Designing a nanobody against an LprI family protein

A tryptophan with acidic neighbors marks the helical site we are looking at. Our target is a lysozyme inhibitor LprI family protein from Bacillaceae, and our binder is a nanobody of 125 residues.

Here is the target: MKEKYVKKINETKSEVEKLEATDSSTYALKKVEDDRWEIWDKLLNEIYGALKEQLSAEEMDQLKEEQRNWIKNRDERALEASLKYKGGTQEHLEYSAVSANITEERCYELVEDYMK

Here is the starting binder: EVQLVESGGGLVQPGGSLRLSCAASGFTFSTSSLAWFRQAPGKEREGVSGIIIRLDLTYYADSVKGRFTISSDNAKNTVYLQMNSLRPEDTAVYYCARSRGQQLVSILASFYDYWGKGTLVTVSS

Here is the predicted structure of the unmutated complex.
């Protein structure tokens, strides 16, 4: 299982690196970051679902609480980073970019720490 | 065909309570994130509350914390918003929305790809 998801993470990283903005506007850049964030969120949920099928109920209760705390921390960090751009499309762009980076890191952490 | 159908809006006096429902269909409910937004006349749509259903993790705007409670019922594919201690400034059309992310709730409306038609809540003496 671990080997499968290490491969999926690497493949996902290669696909994300191919994303291109349609122009140089903040809107087009925001769309690239939204897509990158959505791709990593999708993989995160796939990994979490696989762990739910593998882990014991007790281990899964632990992971659920860790995931709840991780999400609160991610959201706080993304919000903090976005405050430089309050009230504009740049605020959303920064939020999405930071959230995507943190979500990518979590995919790797879950595979390393919980998969056999 | 994703559908979100809000209900439970109405006229209520200040200090009163209402419970909104959002019936969802056309997608996997248990792994989704959903939120309530509201829009008062002449105002921008604003985030009210959200839930990551898989984790039972809830979010609230500062203006509603302690008064509103979001919850879900997986058997009914339904999200609820219990609104207590209602104020005139809570008057708005309330919308249910589905997050683009399965483990993300945001106050930014652009993170949501499907929206209900809304249910009107009027708080007036």
């Amino acid at each position: 299982m671990k080997e499968k998801y290490v491969k999926k993470i690497n493949e996902t990283k290669s696909e994300v690196e191919k994303l291109e903005a349609t122009d140089s506007s903040t809107y087009a850049l925001k769309k690239v970051e939204d897509d990158r964030w959505e791709i990593w969120d999708k993989l995160l949920n796939e990994i979490y679902g696989a762990l739910k099928e593998q882990l014991s109920a007790e281990e899964m209760d632990q992971l659920k609480e860790e995931q709840r705390n991780w999400i609160k921390n991610r959201d706080e960090r993304a919000l903090e980073a976005s405050l430089k751009y309050k009230g504009g499309t740049q605020e959303h762009l920064e939020y999405s970019a930071v959230s995507a980076n943190i979500t990518e890191e979590r995919c790797y952490e879950l595979v390393e720490d919980y998969m056999k | 065909e994703v559908q979100l159908v809000e209900s439970g809006g109405g006229l209520v006096q200040p200090g009163g309570s209402l419970r909104l429902s959002c019936a969802a269909s056309g997608f996997t409910f248990s792994t989704s994130s959903l939120a309530w937004f509201r829009q008062a006349p002449g105002k921008e749509r604003e985030g009210v509350s959200g839930i990551i259903i898989r984790l039972d993790l809830t979010y609230y705007a500062d203006s509603v914390k302690g008064r509103f409670t979001i919850s879900s019922d997986n058997a009914k594919n339904t999200v609820y918003l219990q609104m207590n201690s209602l104020r005139p400034e809570d008057t708005a059309v309330y919308y249910c929305a589905r997050s683009r992310g399965q483990q993300l709730v945001s106050i930014l409306a652009s993170f949501y790809d499907y929206w209900g038609k809304g249910t009107l809540v009027t708080v007036s003496s």

Every structure and binding effect here comes from calculation rather than experiment. Numbering is sequential along each chain.

At the outset, the binder's CDR3 lies against the target's Trp37 and reaches across to Asn45 and His92, while CDR2 covers Tyr48, Arg68 and Ile71. Each candidate makes swaps in the parent sequence, the best binder so far.

Candidate 1 changes leucine 57 to isoleucine in CDR2, and predicted binding is greatly reduced. Leucine rests against the target's Arg68, Ile71 and Lys72, whereas isoleucine meets Gln67 instead. The binder's Asp56 and Tyr59 also lose hydrogen bonds. Branching next to the backbone may fit poorly here.

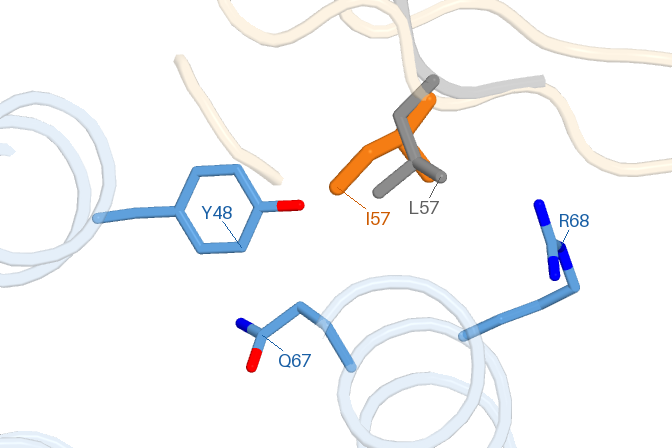
Leucine 57 to isoleucine near Tyr48, Gln67 and Arg68, with the old binder overlaid on the new pose, the old side chain gray, the new orange and target residues blue. These views use one predicted model apiece and draw its polar contacts as dashes; the text goes by what most predictions agree on, which may be fewer bonds.

Candidate 2 combines leucine 57 to histidine with arginine 100 to leucine in CDR3. The pair is predicted to be very harmful, and no reliable pose emerges. Arg100 normally lies on the target's Trp37 and forms salt bridges with Asp34, Asp35 and Glu38. Leucine cannot supply that charge, though the histidine may share the blame.

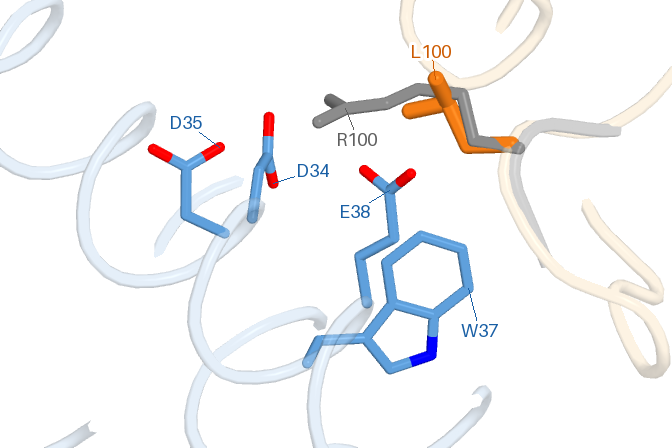
Arginine 100 to leucine, overlaid on the parent pose beside Asp34, Asp35, Trp37 and Glu38.

Candidate 3, leucine 55 to arginine plus arginine 100 to leucine, is far inferior by the score. Its placement is uncertain too. Besides removing the salt bridges, it puts a positive charge near the target's Arg68, where Leu55 nestles against Tyr48 and Gln67. Either change could be responsible.

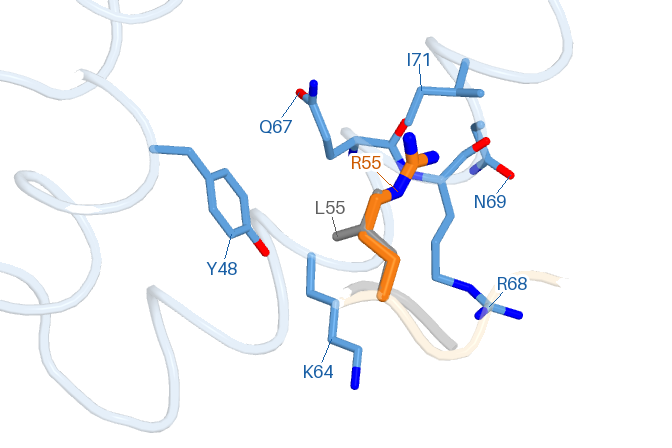
Leucine 55 to arginine, overlaid on the parent pose among Tyr48, Lys64, Gln67, Arg68, Asn69 and Ile71.

Candidate 4 takes leucine 57 to lysine and arginine 100 to tyrosine. This is computed to be strongly unfavorable, with no dependable pose. Tyrosine cannot form salt bridges with the acidic patch, and lysine may be repelled by the target's Arg68 and Lys72.

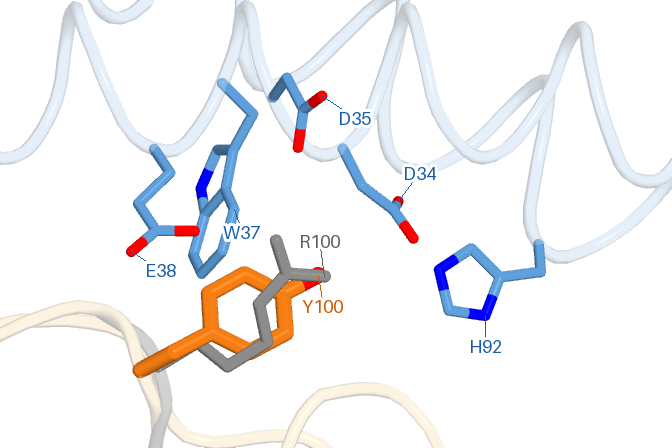
Arginine 100 to tyrosine, overlaid on the parent pose near Asp34, Asp35, Trp37, Glu38 and His92.

Candidate 5 swaps leucine 57 to phenylalanine, and predicted binding is improved. The ring keeps the same target partners, Arg68, Ile71 and Lys72, and plausibly covers their nonpolar portions more fully. The binder's Gln103 gains contact with Leu44, while its Tyr59 loses a hydrogen bond to Asp75. This becomes the parent sequence.

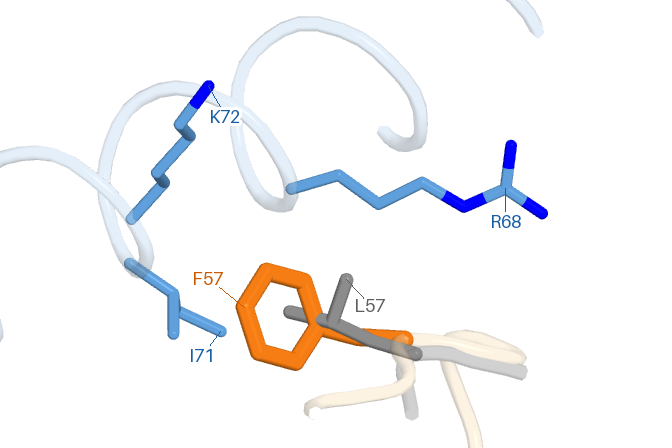
Leucine 57 to phenylalanine, with Arg68, Ile71 and Lys72.

Candidate 6 returns phenylalanine 57 to leucine and changes serine 106 to asparagine. Predicted binding is essentially unchanged. Leucine holds the target's Arg68 and Ile71 but misses Lys72, and either residue at 106 only grazes Tyr95. Given the previous result, the contacts do not explain this tie. We keep Phe57.

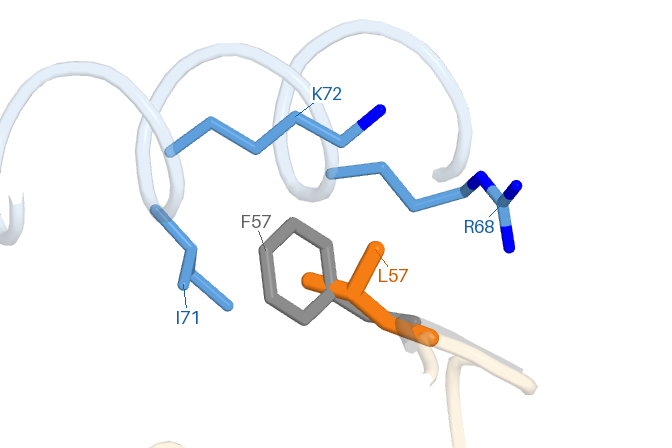
Phenylalanine 57 to leucine, beside Arg68, Ile71 and Lys72.

Candidate 7 pairs arginine 54 to alanine with glutamine 103 to leucine, and is inferior by the score. Arg54 hydrogen-bonds to the side chain and backbone of the target's Asn45 and leans on Tyr48; alanine merely brushes Lys64. Leu103 gives up glutamine's hydrogen bonds to Asn45 and Gln67 but keeps the backbone bonds to Asp41 and Arg74. Both swaps therefore strip polar contacts from Asn45.

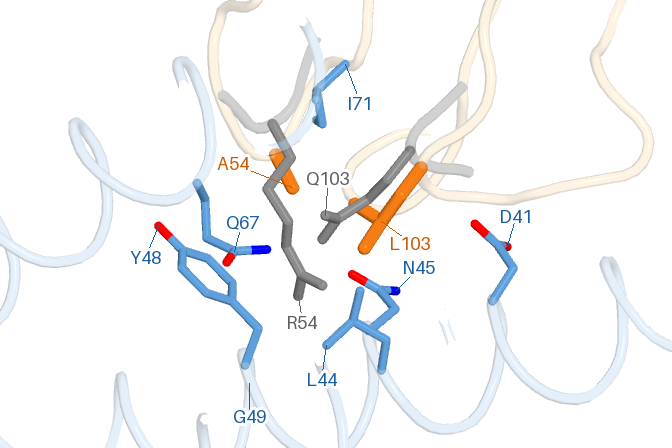
Glutamine 103 to leucine and arginine 54 to alanine, with Asp41, Leu44, Asn45, Tyr48, Gly49, Gln67 and Ile71.

Candidate 8 makes the swaps glutamine 103 to leucine and leucine 104 to serine, which together are computed to be favorable. Leu103 again keeps its backbone bonds and sits against the target's Leu44 and Asn45, while the smaller Ser104 still reaches Trp37. Neither swap can claim the gain alone, but the result casts suspicion on Ala54 in candidate 7. Both enter the parent sequence.

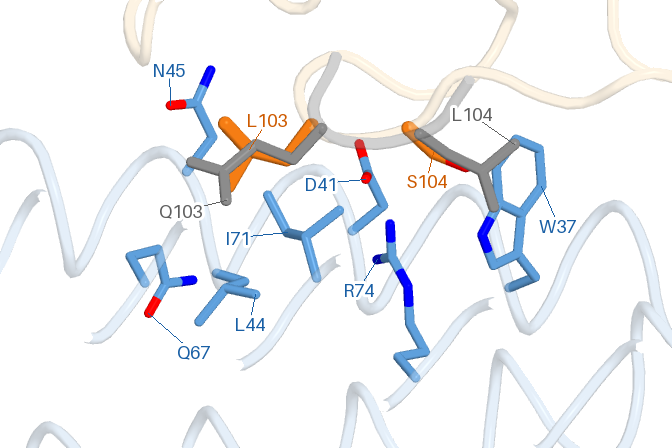
Glutamine 103 to leucine and leucine 104 to serine, with Trp37, Asp41, Leu44, Asn45, Gln67, Ile71 and Arg74.

Candidate 9, leucine 103 to phenylalanine, is predicted to be harmless, with no real gain. The ring preserves leucine's contacts and extends to the target's Tyr48 and Gln67, while the binder's Arg100 loses some packing against Asp34. There seems to be room for bulk but little reward, and Leu103 stays.

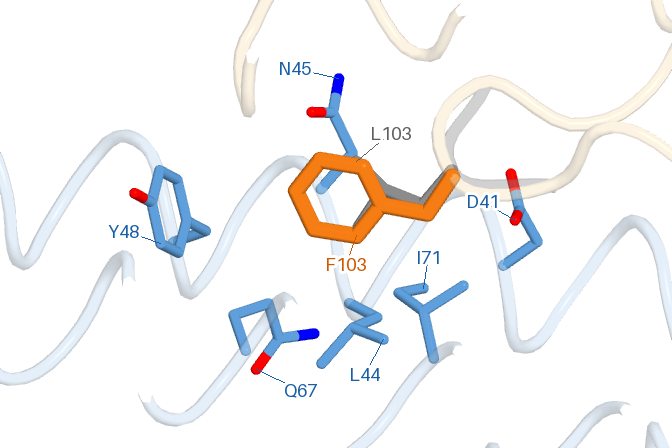
Leucine 103 to phenylalanine among Asp41, Leu44, Asn45, Tyr48, Gln67 and Ile71.

Candidate 10 changes leucine 55 to valine and aspartate 56 to tryptophan. Predicted binding is sharply reduced, and the pose is unresolved. In the parent sequence, both residues bond through their backbones to the target's Arg68, and Leu55 touches Tyr48, Gln67 and Ile71. Valine may fall short, or tryptophan may disturb the loop.

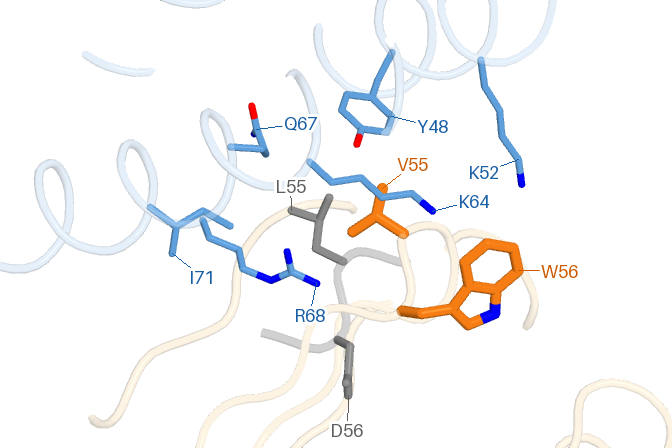
Leucine 55 to valine and aspartate 56 to tryptophan, with Tyr48, Lys52, Lys64, Gln67, Arg68 and Ile71.

Candidate 11 brings leucine 55 to threonine and serine 99 to glutamine, a combination computed to be highly unfavorable. No trustworthy pose results. Threonine is shorter and more polar than leucine, probably a poor match for the target's Tyr48 and Ile71. Ser99 only skims Trp37, but a larger residue there could also interfere.

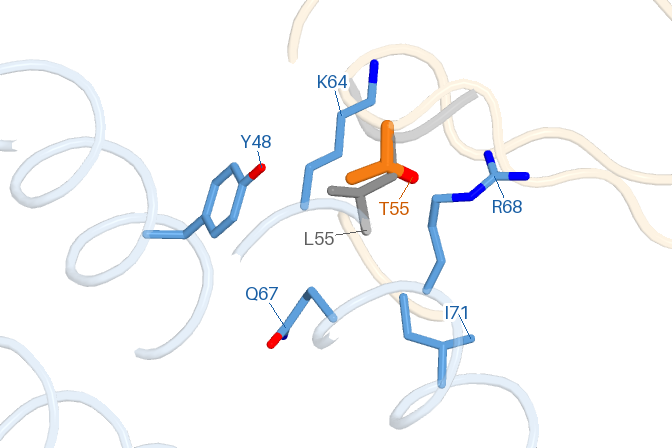
Leucine 55 to threonine, overlaid on the parent pose near Tyr48, Lys64, Gln67, Arg68 and Ile71.

Candidate 12 joins arginine 54 to alanine with phenylalanine 57 to tyrosine, and is predicted to be harmful. Alanine again abandons the target's Asn45 and Tyr48, although it removes a positive charge near Lys52. Tyr57 retains Arg68 and Ile71 but loses Lys72. Ala54 is the common suspect with candidate 7, though it is never tested alone.

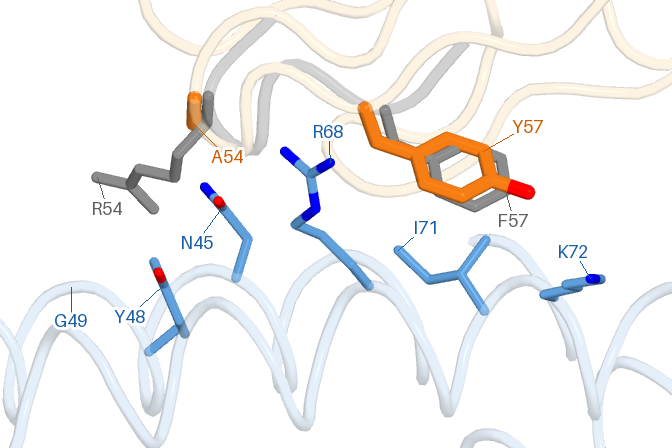
Phenylalanine 57 to tyrosine and arginine 54 to alanine, with Asn45, Tyr48, Gly49, Arg68, Ile71 and Lys72.

Candidate 13, glycine 101 to isoleucine with leucine 103 to proline, is markedly inferior by the score. The binder shifts. Ile101 meets the target's Glu38, where glycine hardly touched Trp37 and Asp41, but position 103 loses its backbone bonds to Asp41 and Arg74. Proline has no amide hydrogen to donate, and both swaps restrict the backbone, so the loop probably cannot hold its shape.

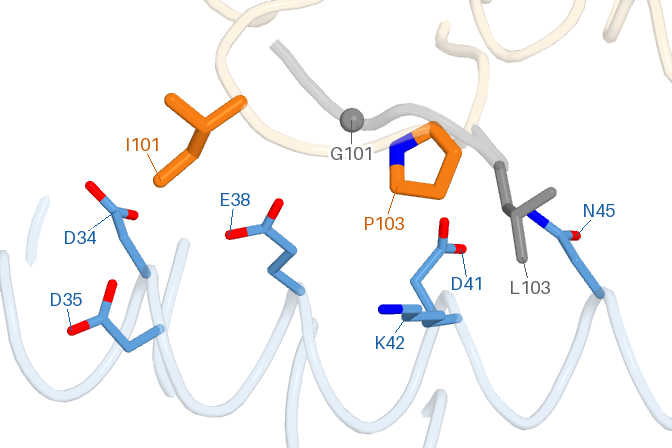
Leucine 103 to proline and glycine 101 to isoleucine near Asp34, Asp35, Glu38, Asp41, Lys42 and Asn45, with the old binder overlaid on the new pose.

Candidate 14 swaps isoleucine 107 to leucine and phenylalanine 111 to tyrosine, and the pair is predicted to be helpful. Position 107 has no lasting target contact either way. Tyr111 stays on the target's Trp37, trading packing against His92, Tyr95 and Ser96 for a hydrogen bond to Ser96. That bond may outweigh the losses, which include the binder's Ser110 bond to His92, but Leu107 could help indirectly. We carry both forward.

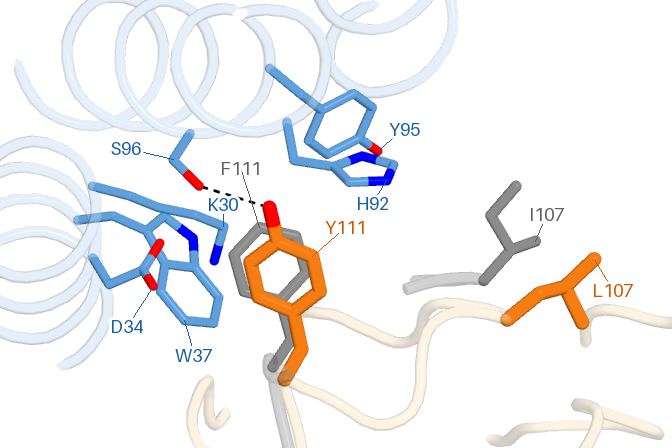
Phenylalanine 111 to tyrosine and isoleucine 107 to leucine, with Lys30, Asp34, Trp37, His92, Tyr95 and Ser96.

Candidate 15 takes isoleucine 52 to phenylalanine and leucine 108 to histidine. Predicted binding is much reduced. The pose moves, with position 52 leaving the target's Ile71 for Asn45, and position 108 leaving His92 for Tyr95. Despite new CDR2 contacts, the binder's Arg54 loses Tyr48 and its bond to the Asn45 backbone. The rings may not fit where the aliphatic side chains do.

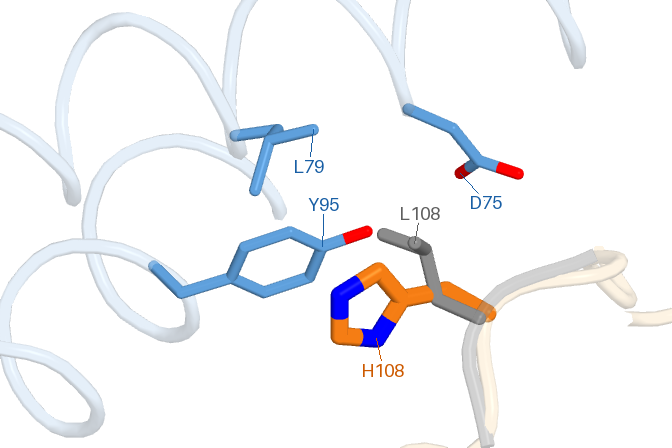
Leucine 108 to histidine near Asp75, Leu79 and Tyr95, with the old binder overlaid on the new pose.

Candidate 16, phenylalanine 57 to lysine plus valine 105 to lysine, is computed to be severely unfavorable. The binder finds no convincing placement. Val105 makes only glancing contact with the target's Asp75, while Phe57 covers Arg68, Ile71 and Lys72. As in candidate 4, charge repulsion at 57 is plausible, though the other swap may contribute.

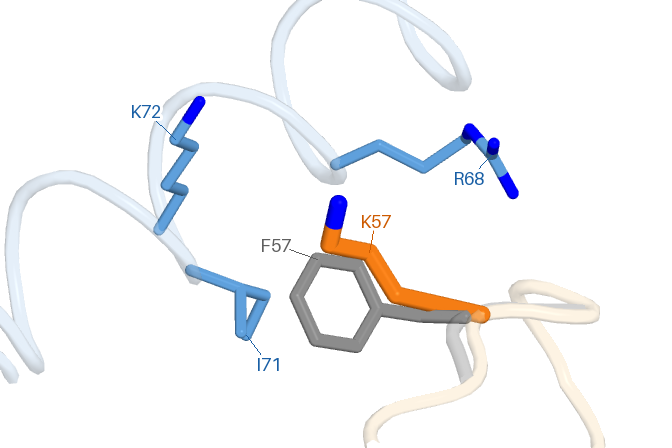
Phenylalanine 57 to lysine, overlaid on the parent pose beside Arg68, Ile71 and Lys72.

Our best design is therefore candidate 14, carrying Phe57, Leu103, Ser104, Leu107 and Tyr111. Its predicted binding is greatly improved over the start, and its interface is modelled with confidence.

Here is its sequence: EVQLVESGGGLVQPGGSLRLSCAASGFTFSTSSLAWFRQAPGKEREGVSGIIIRLDFTYYADSVKGRFTISSDNAKNTVYLQMNSLRPEDTAVYYCARSRGQLSVSLLASYYDYWGKGTLVTVSS

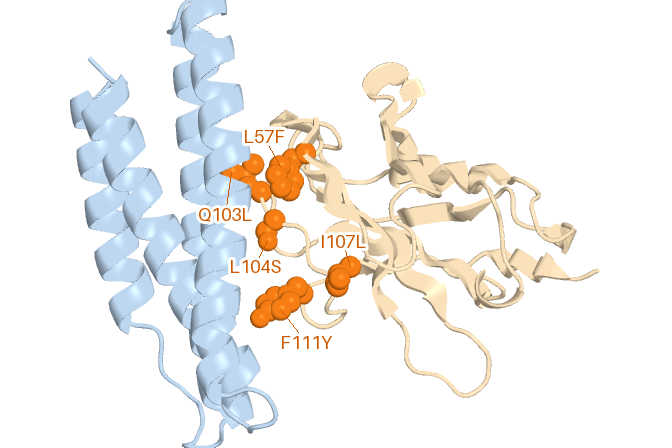
The whole final complex, with the target pale blue, the binder pale orange and side chains that differ from the start as orange spheres.

So what does this target want? In CDR3, the predictions favor arginine at 100, facing the target's Asp34, Asp35 and Glu38. They favor leucine or phenylalanine at 103, with its backbone bonded to Asp41 and Arg74. Around Trp37 they accept serine at 104 and tyrosine at 111, which also bonds to Ser96.

In CDR2, they favor arginine at 54 for the target's Asn45 and Tyr48, leucine at 55, and phenylalanine at 57 across Arg68, Ile71 and Lys72, with leucine a close alternative.

They argue against isoleucine at 57. More tentatively, since these swaps come in pairs, they discourage positive charge at 55 or 57, shortening 54 or 55, removing the charge at 100, stiffening the backbone at 101 and 103, and placing rings at 52 and 108.